Minibinder swaps against a Streptosporangiaceae ATP-binding protein

Target, an ATP-binding protein from Streptosporangiaceae (possibly one domain of it): MNSQTMERAGARTAETVVSGYTCPVPHSPQEICGLRHRALGVLVAWGTPGHAAQEAVLVISEMVTNAVLHALPPAEFRLLLRSEGDHDVIRVEVTDAGAAPVWPGAAAPPDESGRGAVVVDALAIRHGCVHRPCGTTTWWADLPAR

Starting design, a 67-residue minibinder: MKERLLKEKIYKNKKGRIRKVKIFLIDDDGEKLVAMRIYTPDGKRLLWEAIFPEEYLEAFLKIYEKL

Backbone model:
């Protein structure tokens, strides 16, 4: 079964990681505030304008809160600054060792349900998830860096 | 990584916006995956994706048909 036809996803063009920050997702909701403060500090160190940093912290809060409430530990938070053509993009990722994925029984595409990720859907340029056969799931969002 | 477009169509979502949905089969260094991706109507800007092991293809096709 030779498939020679390829169509590339647009999200993979001309991207270079400039800087990154990684830490464990906390085990309880009470610890999310600390992660938010550290993430804000990273964004400020990257020179992110205040409005973009505030929006990124909102997205981070929603994604990390969802992981704290719903993912099985361990989970990992990543914040990346990526160069994409002539501008930068902030990438937020949460990776967990997830229970069996609830997709597709739990969710329609965000355009169709409006559930679960209201802040991410409102603020991200694009977002999504990847569930690998090894059992890990990465939830990701790309945000404006300016 | 190699990707093959399997299906695509334009649809109107519940908010009345026109979107393009595509389903891909993916071979990522021997790892077989399926992707559902939603784009602007011209297909140029990715808005959303879900990528799962290839055994989820039938579930993705079911969702695709309902859009």
């Amino acid at each position: 079964m030779n498939s020679q036809t390829m169509e590339r996803a647009g999200a993979r063009t001309a991207e270079t990681v400039v800087s990154g920050y990684t830490c464990p997702v906390p085990h309880s909701p009470q610890e999310i505030c600390g992660l938010r403060h550290r993430a804000l500090g990273v964004l400020v160190a990257w020179g992110t304008p205040g409005h973009a940093a505030q929006e990124a912290v909102l997205v981070i809060s929603e994604m990390v809160t969802n992981a704290v409430l719903h993912a099985l530990p361990p989970a990992e938070f990543r914040l990346l600054l990526r160069s994409e053509g002539d501008h930068d993009v902030i990438r937020v990722e949460v990776t967990d060792a997830g229970a069996a994925p609830v997709w597709p029984g739990a969710a329609a595409p965000p355009d169709e349900s409006g559930r679960g990720a209201v802040v991410v859907d409102a603020l991200a340029i694009r977002h999504g998830c990847v569930h690998r056969p090894c059992g890990t799931t990465t939830w990701w969002a790309d945000l404006p860096a300016r | 990584m190699k990707e093959r477009l399997l299906k695509e169509k334009i649809y109107k979502n519940k908010k009345g916006r026109i979107r393009k949905v595509k389903i891909f089969l993916i071979d990522d260094d021997g790892e077989k995956l399926v992707a559902m991706r939603i784009y602007t109507p011209d297909g140029k800007r990715l808005l959303w994706e879900a990528i799962f092991p290839e055994e989820y293809l039938e579930a993705f096709l079911k969702i695709y048909e309902k859009l």

The site centred on the target strand from Ile125 to Arg132, with Trp140 nearby, Pro133 at its end, and the stretch from Trp103 to Glu112 alongside. Every structure and effect reported here came from computation, and none was measured.

In the starting design, binder Leu47, Glu49 and Ile51, all in the fourth strand, paired backbone to backbone with target His127, Cys129 and His131. Binder Trp48, Ala50, Phe52, Phe60 and Ile63 gathered around target Trp103. On one flank, binder Asp28 and Glu31 formed salt bridges with target Arg132. On the other, binder Asn13 and Arg19 engaged target Asp111. Each mutant was built on, and compared with, the best design up to that point, called the working design. All swaps were in the binder.

Mutant 1. Per the model, Glu3Lys with Asp28His probably lowered affinity by a wide margin. Position 3, in the first strand, had no lasting target contact either way. Asp28, in the second strand, had paired with target Arg132, whereas the largely uncharged histidine lay against target Thr5. Binder Glu31 also lost its salt bridge, and binder Leu33 and Ile63 left target Pro133 and Pro109, though binder Tyr56 reached target His131. A general loosening of the interface may explain the drop.

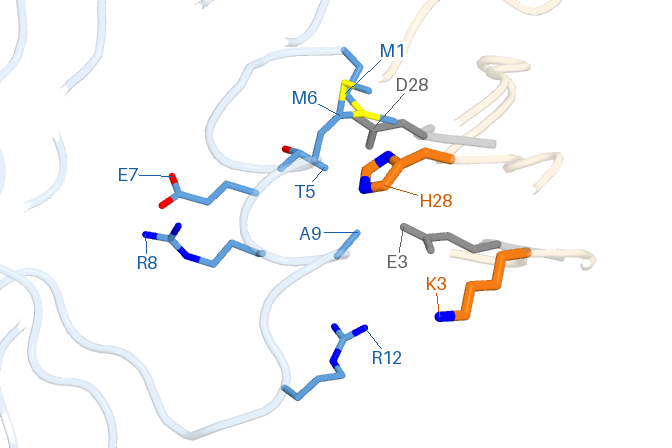
Asp28His and Glu3Lys near target Thr5, Arg8 and Arg12, with old side chains gray, new ones orange and target residues blue. In every panel, a dashed line is a polar contact in that particular model; only those that persist from model to model count as bonds in the text.

Mutant 2. My read on Lys2Arg with Glu49Gln was a probable large loss in affinity. Lys2, in the first strand, had made no regular contact. Glu49 had paired with the backbone of target His127 and Cys129, and had hydrogen-bonded to and rested on target Trp140. The mutant could not be placed reliably. Glutamine keeps glutamate's shape without its charge and may be a weaker partner for the indole NH, but the swaps were not tested apart.

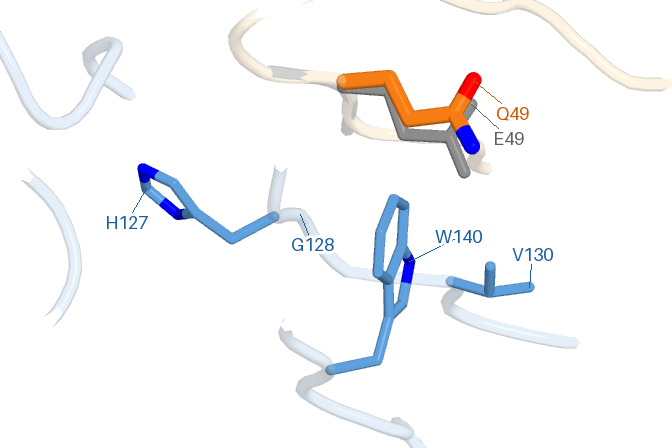
Glu49Gln beside target His127, Val130 and Trp140.

Mutant 3. Against this target, the Arg37Ile and Phe52Leu variant was predicted to be a far worse binder than the working design. Phe52 had lain against target Trp103, Cys129 and His131, while the leucine met target Pro101 in a shifted pose. Position 37, in the third strand, went from no stable contact to touching target Arg8, which binder Glu3 also reached. The salt bridges to target Arg132 and the hydrogen bond from binder Lys14 to target Glu112 disappeared, and the new contacts apparently did not compensate.

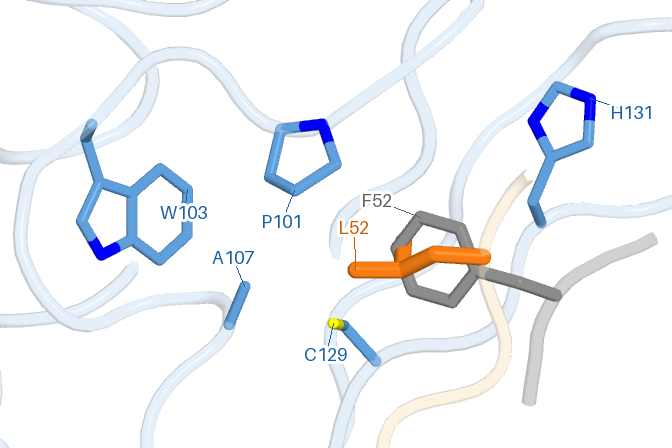
Phe52Leu with target Pro101, Trp103, Cys129 and His131.

Mutant 4. As far as modelled binding went, Met36Leu with Ile51Asp was strongly detrimental. Met36, in the third strand, had only grazed target Pro109. Ile51 had paired with target Cys129 and His131 and leaned on target Val130. No trustworthy arrangement emerged for the mutant. Aspartate favors strands poorly and offers little to a valine, a plausible reason, although Met36Leu may have contributed.

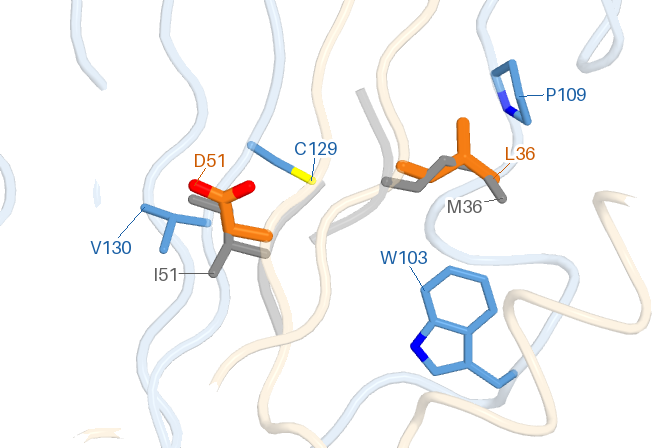
Ile51Asp and Met36Leu with target Trp103, Pro109, Cys129 and Val130.

Mutant 5. With Ala50Asp and Ile51Leu, predicted affinity decreased sharply. Ala50 had sat against target Trp103, next to the strand pairing made by Ile51, and the mutant's position on the target was uncertain. A charge may have been costly beside the indole ring. Leucine, though hydrophobic, also lacks the beta branch that suits isoleucine to a strand.

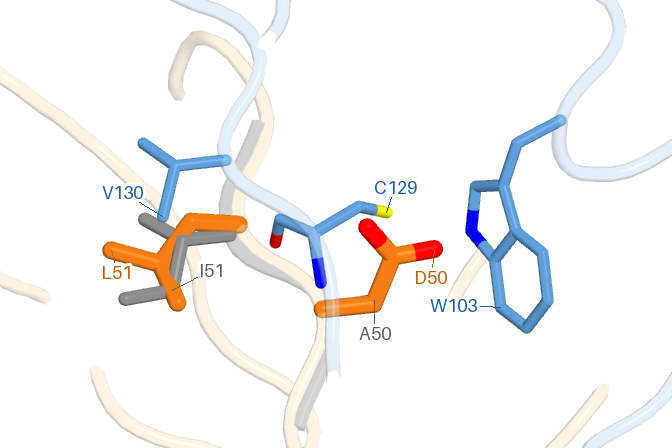
Ile51Leu and Ala50Asp, laid onto the earlier design's pose, with target Trp103, Cys129 and Val130.

Mutant 6. The computed effect of Ile51Glu with Phe52Tyr on binding was strongly negative. Again there was no dependable pose. Glutamate put a charge where Ile51 had met target Val130, and tyrosine added a hydroxyl to the ring that had touched target Trp103, Cys129 and His131. Every replacement of Ile51 had removed its beta-branched hydrophobic side chain, which suggested a common cause without isolating one.

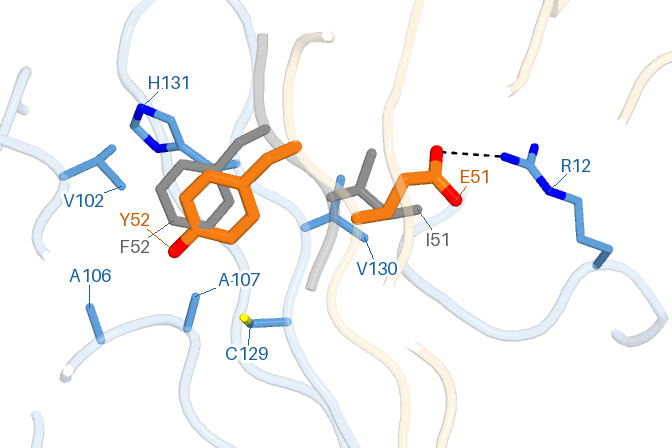
Phe52Tyr and Ile51Glu with target Val102, Cys129, Val130 and His131.

Mutant 7. According to the model, Leu5Arg with Phe52Leu probably did not alter affinity. Position 5, in the first strand, made no consistent contact before or after. Leu52 gave up target Trp103 and Cys129, kept His131 and reached Val102. An aromatic ring thus seemed dispensable here, and Phe52Leu alone was an unlikely explanation for mutant 3.

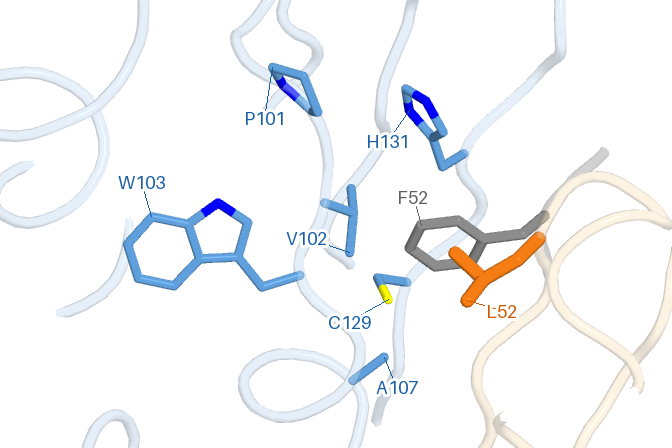
Phe52Leu with target Val102, Trp103, Cys129 and His131.

Mutant 8. I read the prediction for Leu46Gly with Ala59Ile as a probable steep loss in affinity. Leu46, in the loop before the fourth strand, had brushed target Ile125, Arg126 and Trp140. Ala59, in the helix, had just reached target Pro104. The mutant found no convincing placement, which such light contacts did not explain. Glycine may have loosened the loop, or isoleucine may have crowded the helix.

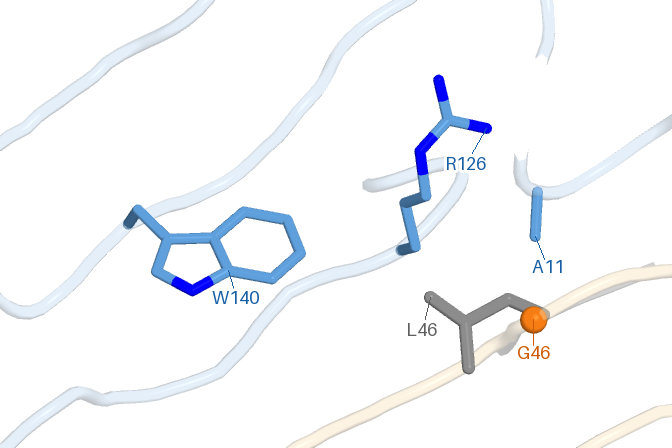
Leu46Gly with target Ala11, Arg126 and Trp140.

Mutant 9. The Glu31Asp and Leu47Met variant was modelled as about as good a binder as the working design, which stayed unchanged. Met47 kept the backbone bond to target His127, an interaction that needs no particular side chain. The shorter Asp31, in the third strand, still touched target Pro133 but no longer paired with Arg132, and neither did binder Asp28. Those salt bridges therefore looked dispensable while the Pro133 contact remained.

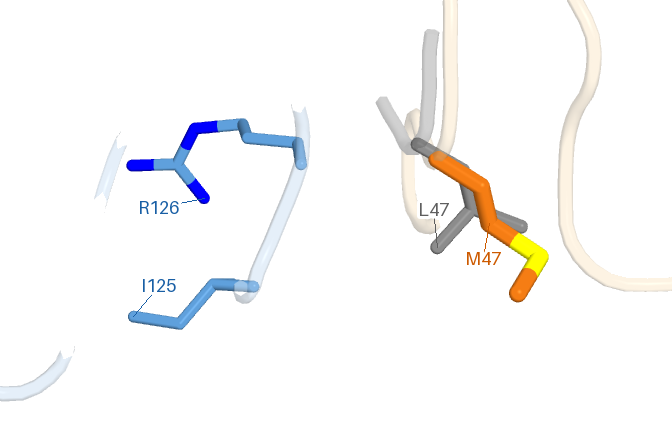
Leu47Met beside target Ile125 and Arg126.

Mutant 10. For predicted binding, Asn13Thr with Phe52Glu was detrimental. Asn13, in the first strand, had hydrogen-bonded to target Asp111, but the threonine only skimmed target Ser113. The binder took a different pose, with Glu52 forming a salt bridge to target Arg36 and touching target Leu58. A charge may have been unwelcome in the mostly nonpolar spot Phe52 had filled, though either swap could have driven the move.

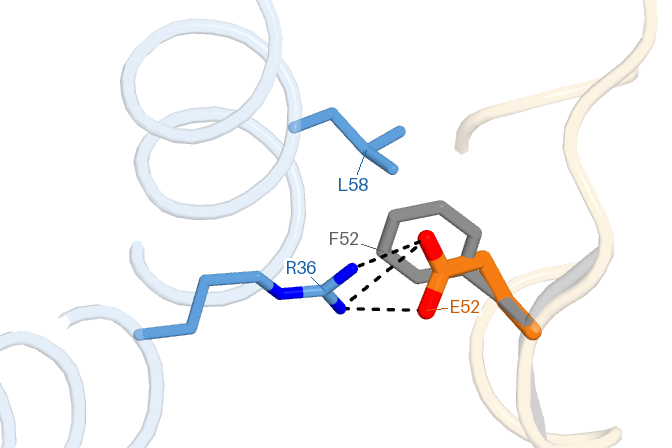
Phe52Glu with target Arg36 and Leu58, the old binder laid onto the new pose.

Mutant 11. With Asn13Ser and Phe52Val, computed affinity increased, and this mutant became the working design. Ser13 kept the hydrogen bond to target Asp111. Binder Lys15 now lay against that aspartate too, and binder Arg17 formed a salt bridge with it. Val52 made only faint contact with target Trp103 and His131. The small serine may have let its basic neighbors approach, and valine may have suited the strand, but neither swap could be credited alone.

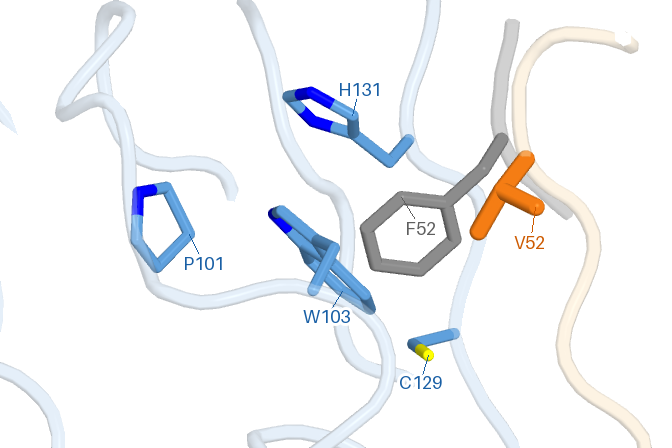
Phe52Val with target Pro101, Trp103, Cys129 and His131.

Mutant 12. The predicted effect of Ala50Ser with Ala59Glu on binding was positive, and both swaps were carried into the working design. Ser50 lightly touched target Ala107 and Cys129, as the alanine had after mutant 11. Position 59 had no persistent contact in either form. The pose shifted, and binder Met36 settled against target Pro109. That added nonpolar contact may have helped, but the swapped residues' own contacts did not explain the gain.

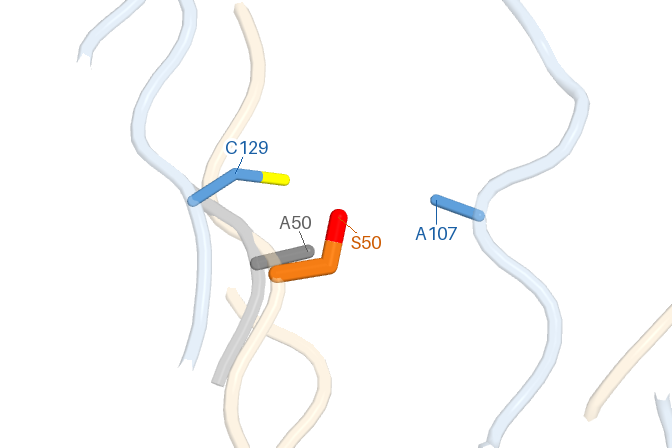
Ala50Ser with target Ala107 and Cys129.

Mutant 13. Per the model, Lys22Arg with Phe24Thr probably left affinity where it was, and the swaps were not kept. Both positions lay in the second strand, with no regular target contact before or after. Binder Glu59 and Phe60 picked up contacts with target Trp103, to no evident benefit.

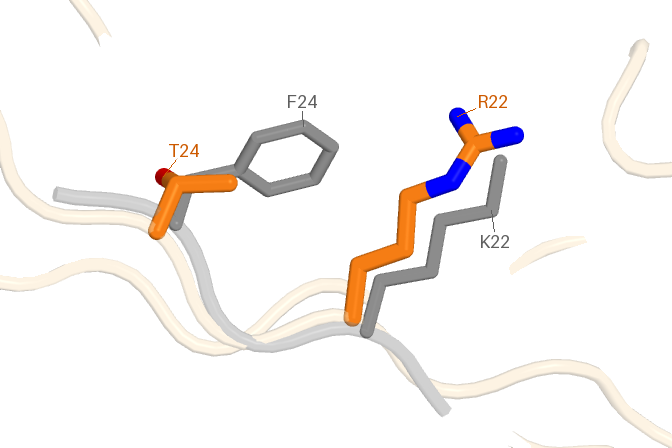
Phe24Thr and Lys22Arg, with no target residue close enough to be drawn.

Mutant 14. My reading of Pro41Lys with Glu58Asp was a probable large loss in predicted affinity. Neither position 41, in a loop, nor position 58, in the helix, held a target contact in either design. Binder Arg17 nevertheless lost its salt bridge to target Asp111, while binder Phe60 reached target Ala107. The effect was presumably indirect, since proline stiffens a loop and aspartate suits a helix less than glutamate does.

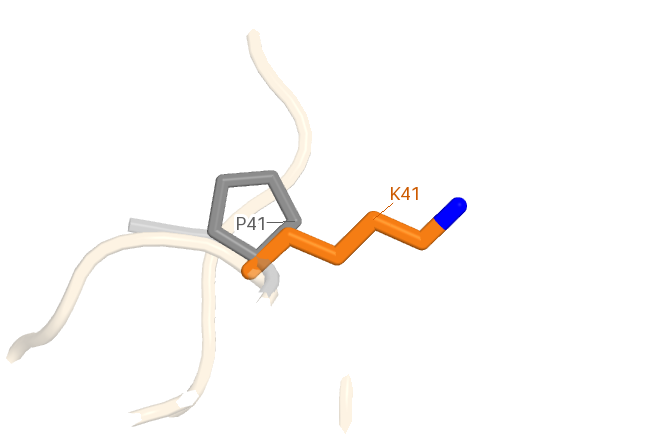
Pro41Lys, with no target residue near enough to be drawn.

Mutant 15. The Phe24Thr and Glu58Asp variant was predicted to bind about as well as the working design, and it was not adopted. Neither position engaged the target before or after. Glu58Asp being tolerated here cast suspicion on Pro41Lys in mutant 14, although that swap was never tried alone.

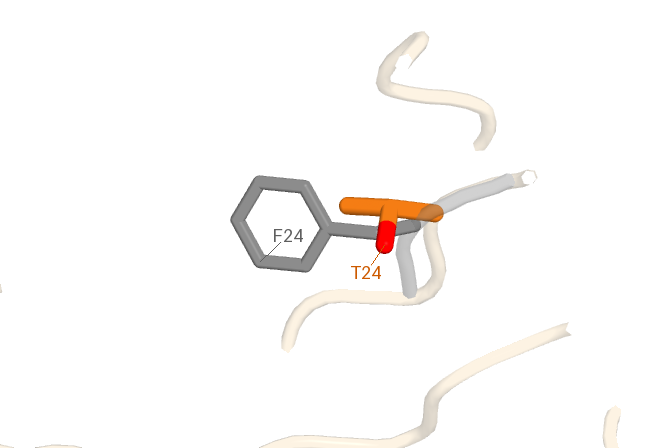
Phe24Thr, with no target residue in drawing range.

Mutant 16. As far as computed binding went, Met36Asn with Leu46Ile was severely detrimental. Met36 had rested on target Pro109, and Leu46 had grazed target Ile125, Arg126 and Trp140. The mutant's placement was unreliable. Asparagine is a short, polar partner for a proline ring, and isoleucine's branch may have strained the loop. Mutants 4 and 8 had also changed these positions and fared badly, so both may depend on side-chain shape.

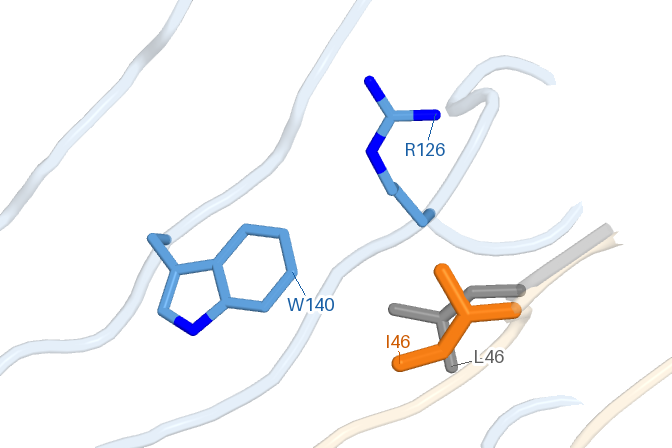
Leu46Ile with target Arg126 and Trp140.

Mutant 17. With Arg19Leu and Glu58Asp, modelled affinity decreased. Arg19, in the second strand, no longer had a steady target contact in the working design, and the leucine only brushed target Asp111. Position 58 stayed out of contact. Removing positive charge near that aspartate might have weakened a longer-range attraction, but the contacts did not settle the cause.

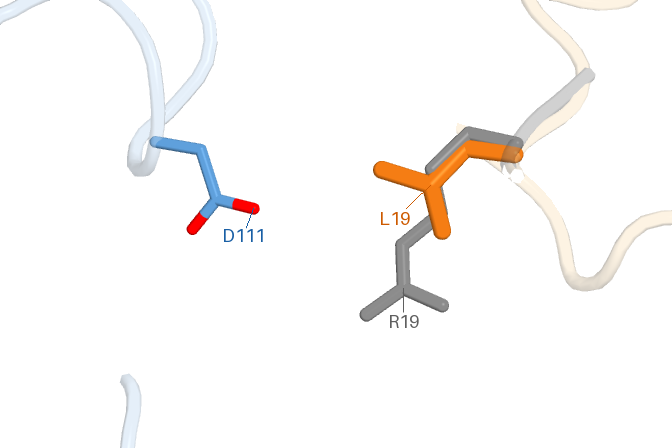
Arg19Leu beside target Asp111.

Mutant 18. The predicted effect of Glu31Ser with Leu33Lys on binding was strongly negative. Glu31 had formed a salt bridge with target Arg132 and touched Pro133, which Leu33 had also covered. Neither replacement kept a contact, and the binder took another pose. Since mutant 9 had tolerated losing the salt bridge, the likelier causes were lost cover on Pro133 or a new positive charge near Arg132.

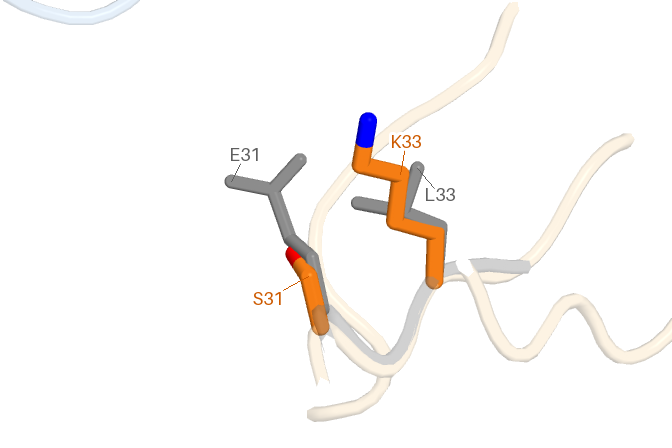
Glu31Ser and Leu33Lys, the old binder laid onto the new pose, with no target residue close enough to be drawn.

The best design overall was mutant 12, carrying Asn13Ser, Ala50Ser, Phe52Val and Ala59Glu. It was predicted to bind far better than the starting design, and its interface was modelled with confidence.

Final design: MKERLLKEKIYKSKKGRIRKVKIFLIDDDGEKLVAMRIYTPDGKRLLWESIVPEEYLEEFLKIYEKL

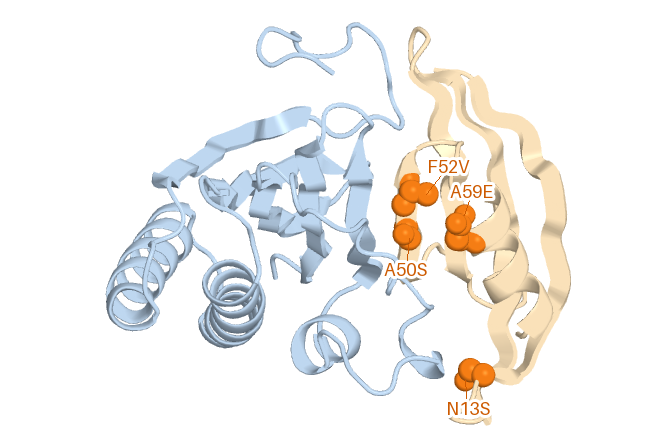
The final complex, with the target pale blue, the binder pale orange and side chains that differ from the start as orange spheres.

The predictions favored a binder strand paired with target His127, Cys129 and His131 through positions 47, 49 and 51. Position 47 accepted leucine or methionine, while the best designs kept Glu49 against target Trp140 and the beta-branched Ile51 against target Val130. They also favored a small, uncharged residue at 50 and a nonpolar one at 52, with no need for a ring.

Around that strand, the favored design covered target Pro109 with binder Met36, Ile38, Trp48 and Leu67, and target Pro133 with binder Glu31, Leu33 and Pro53. Binder Tyr56 lay on target Trp103. Target Asp111 was met by a small hydrogen-bond donor at 13 and by basic Lys15 and Arg17, while the salt bridges to target Arg132 appeared to matter less. With the caution that all swaps came in pairs, the predictions argued against acidic residues at 50 to 52, against stripping the cover from either proline, and against replacing binder Arg19, Pro41 or Leu46 merely because they made little contact.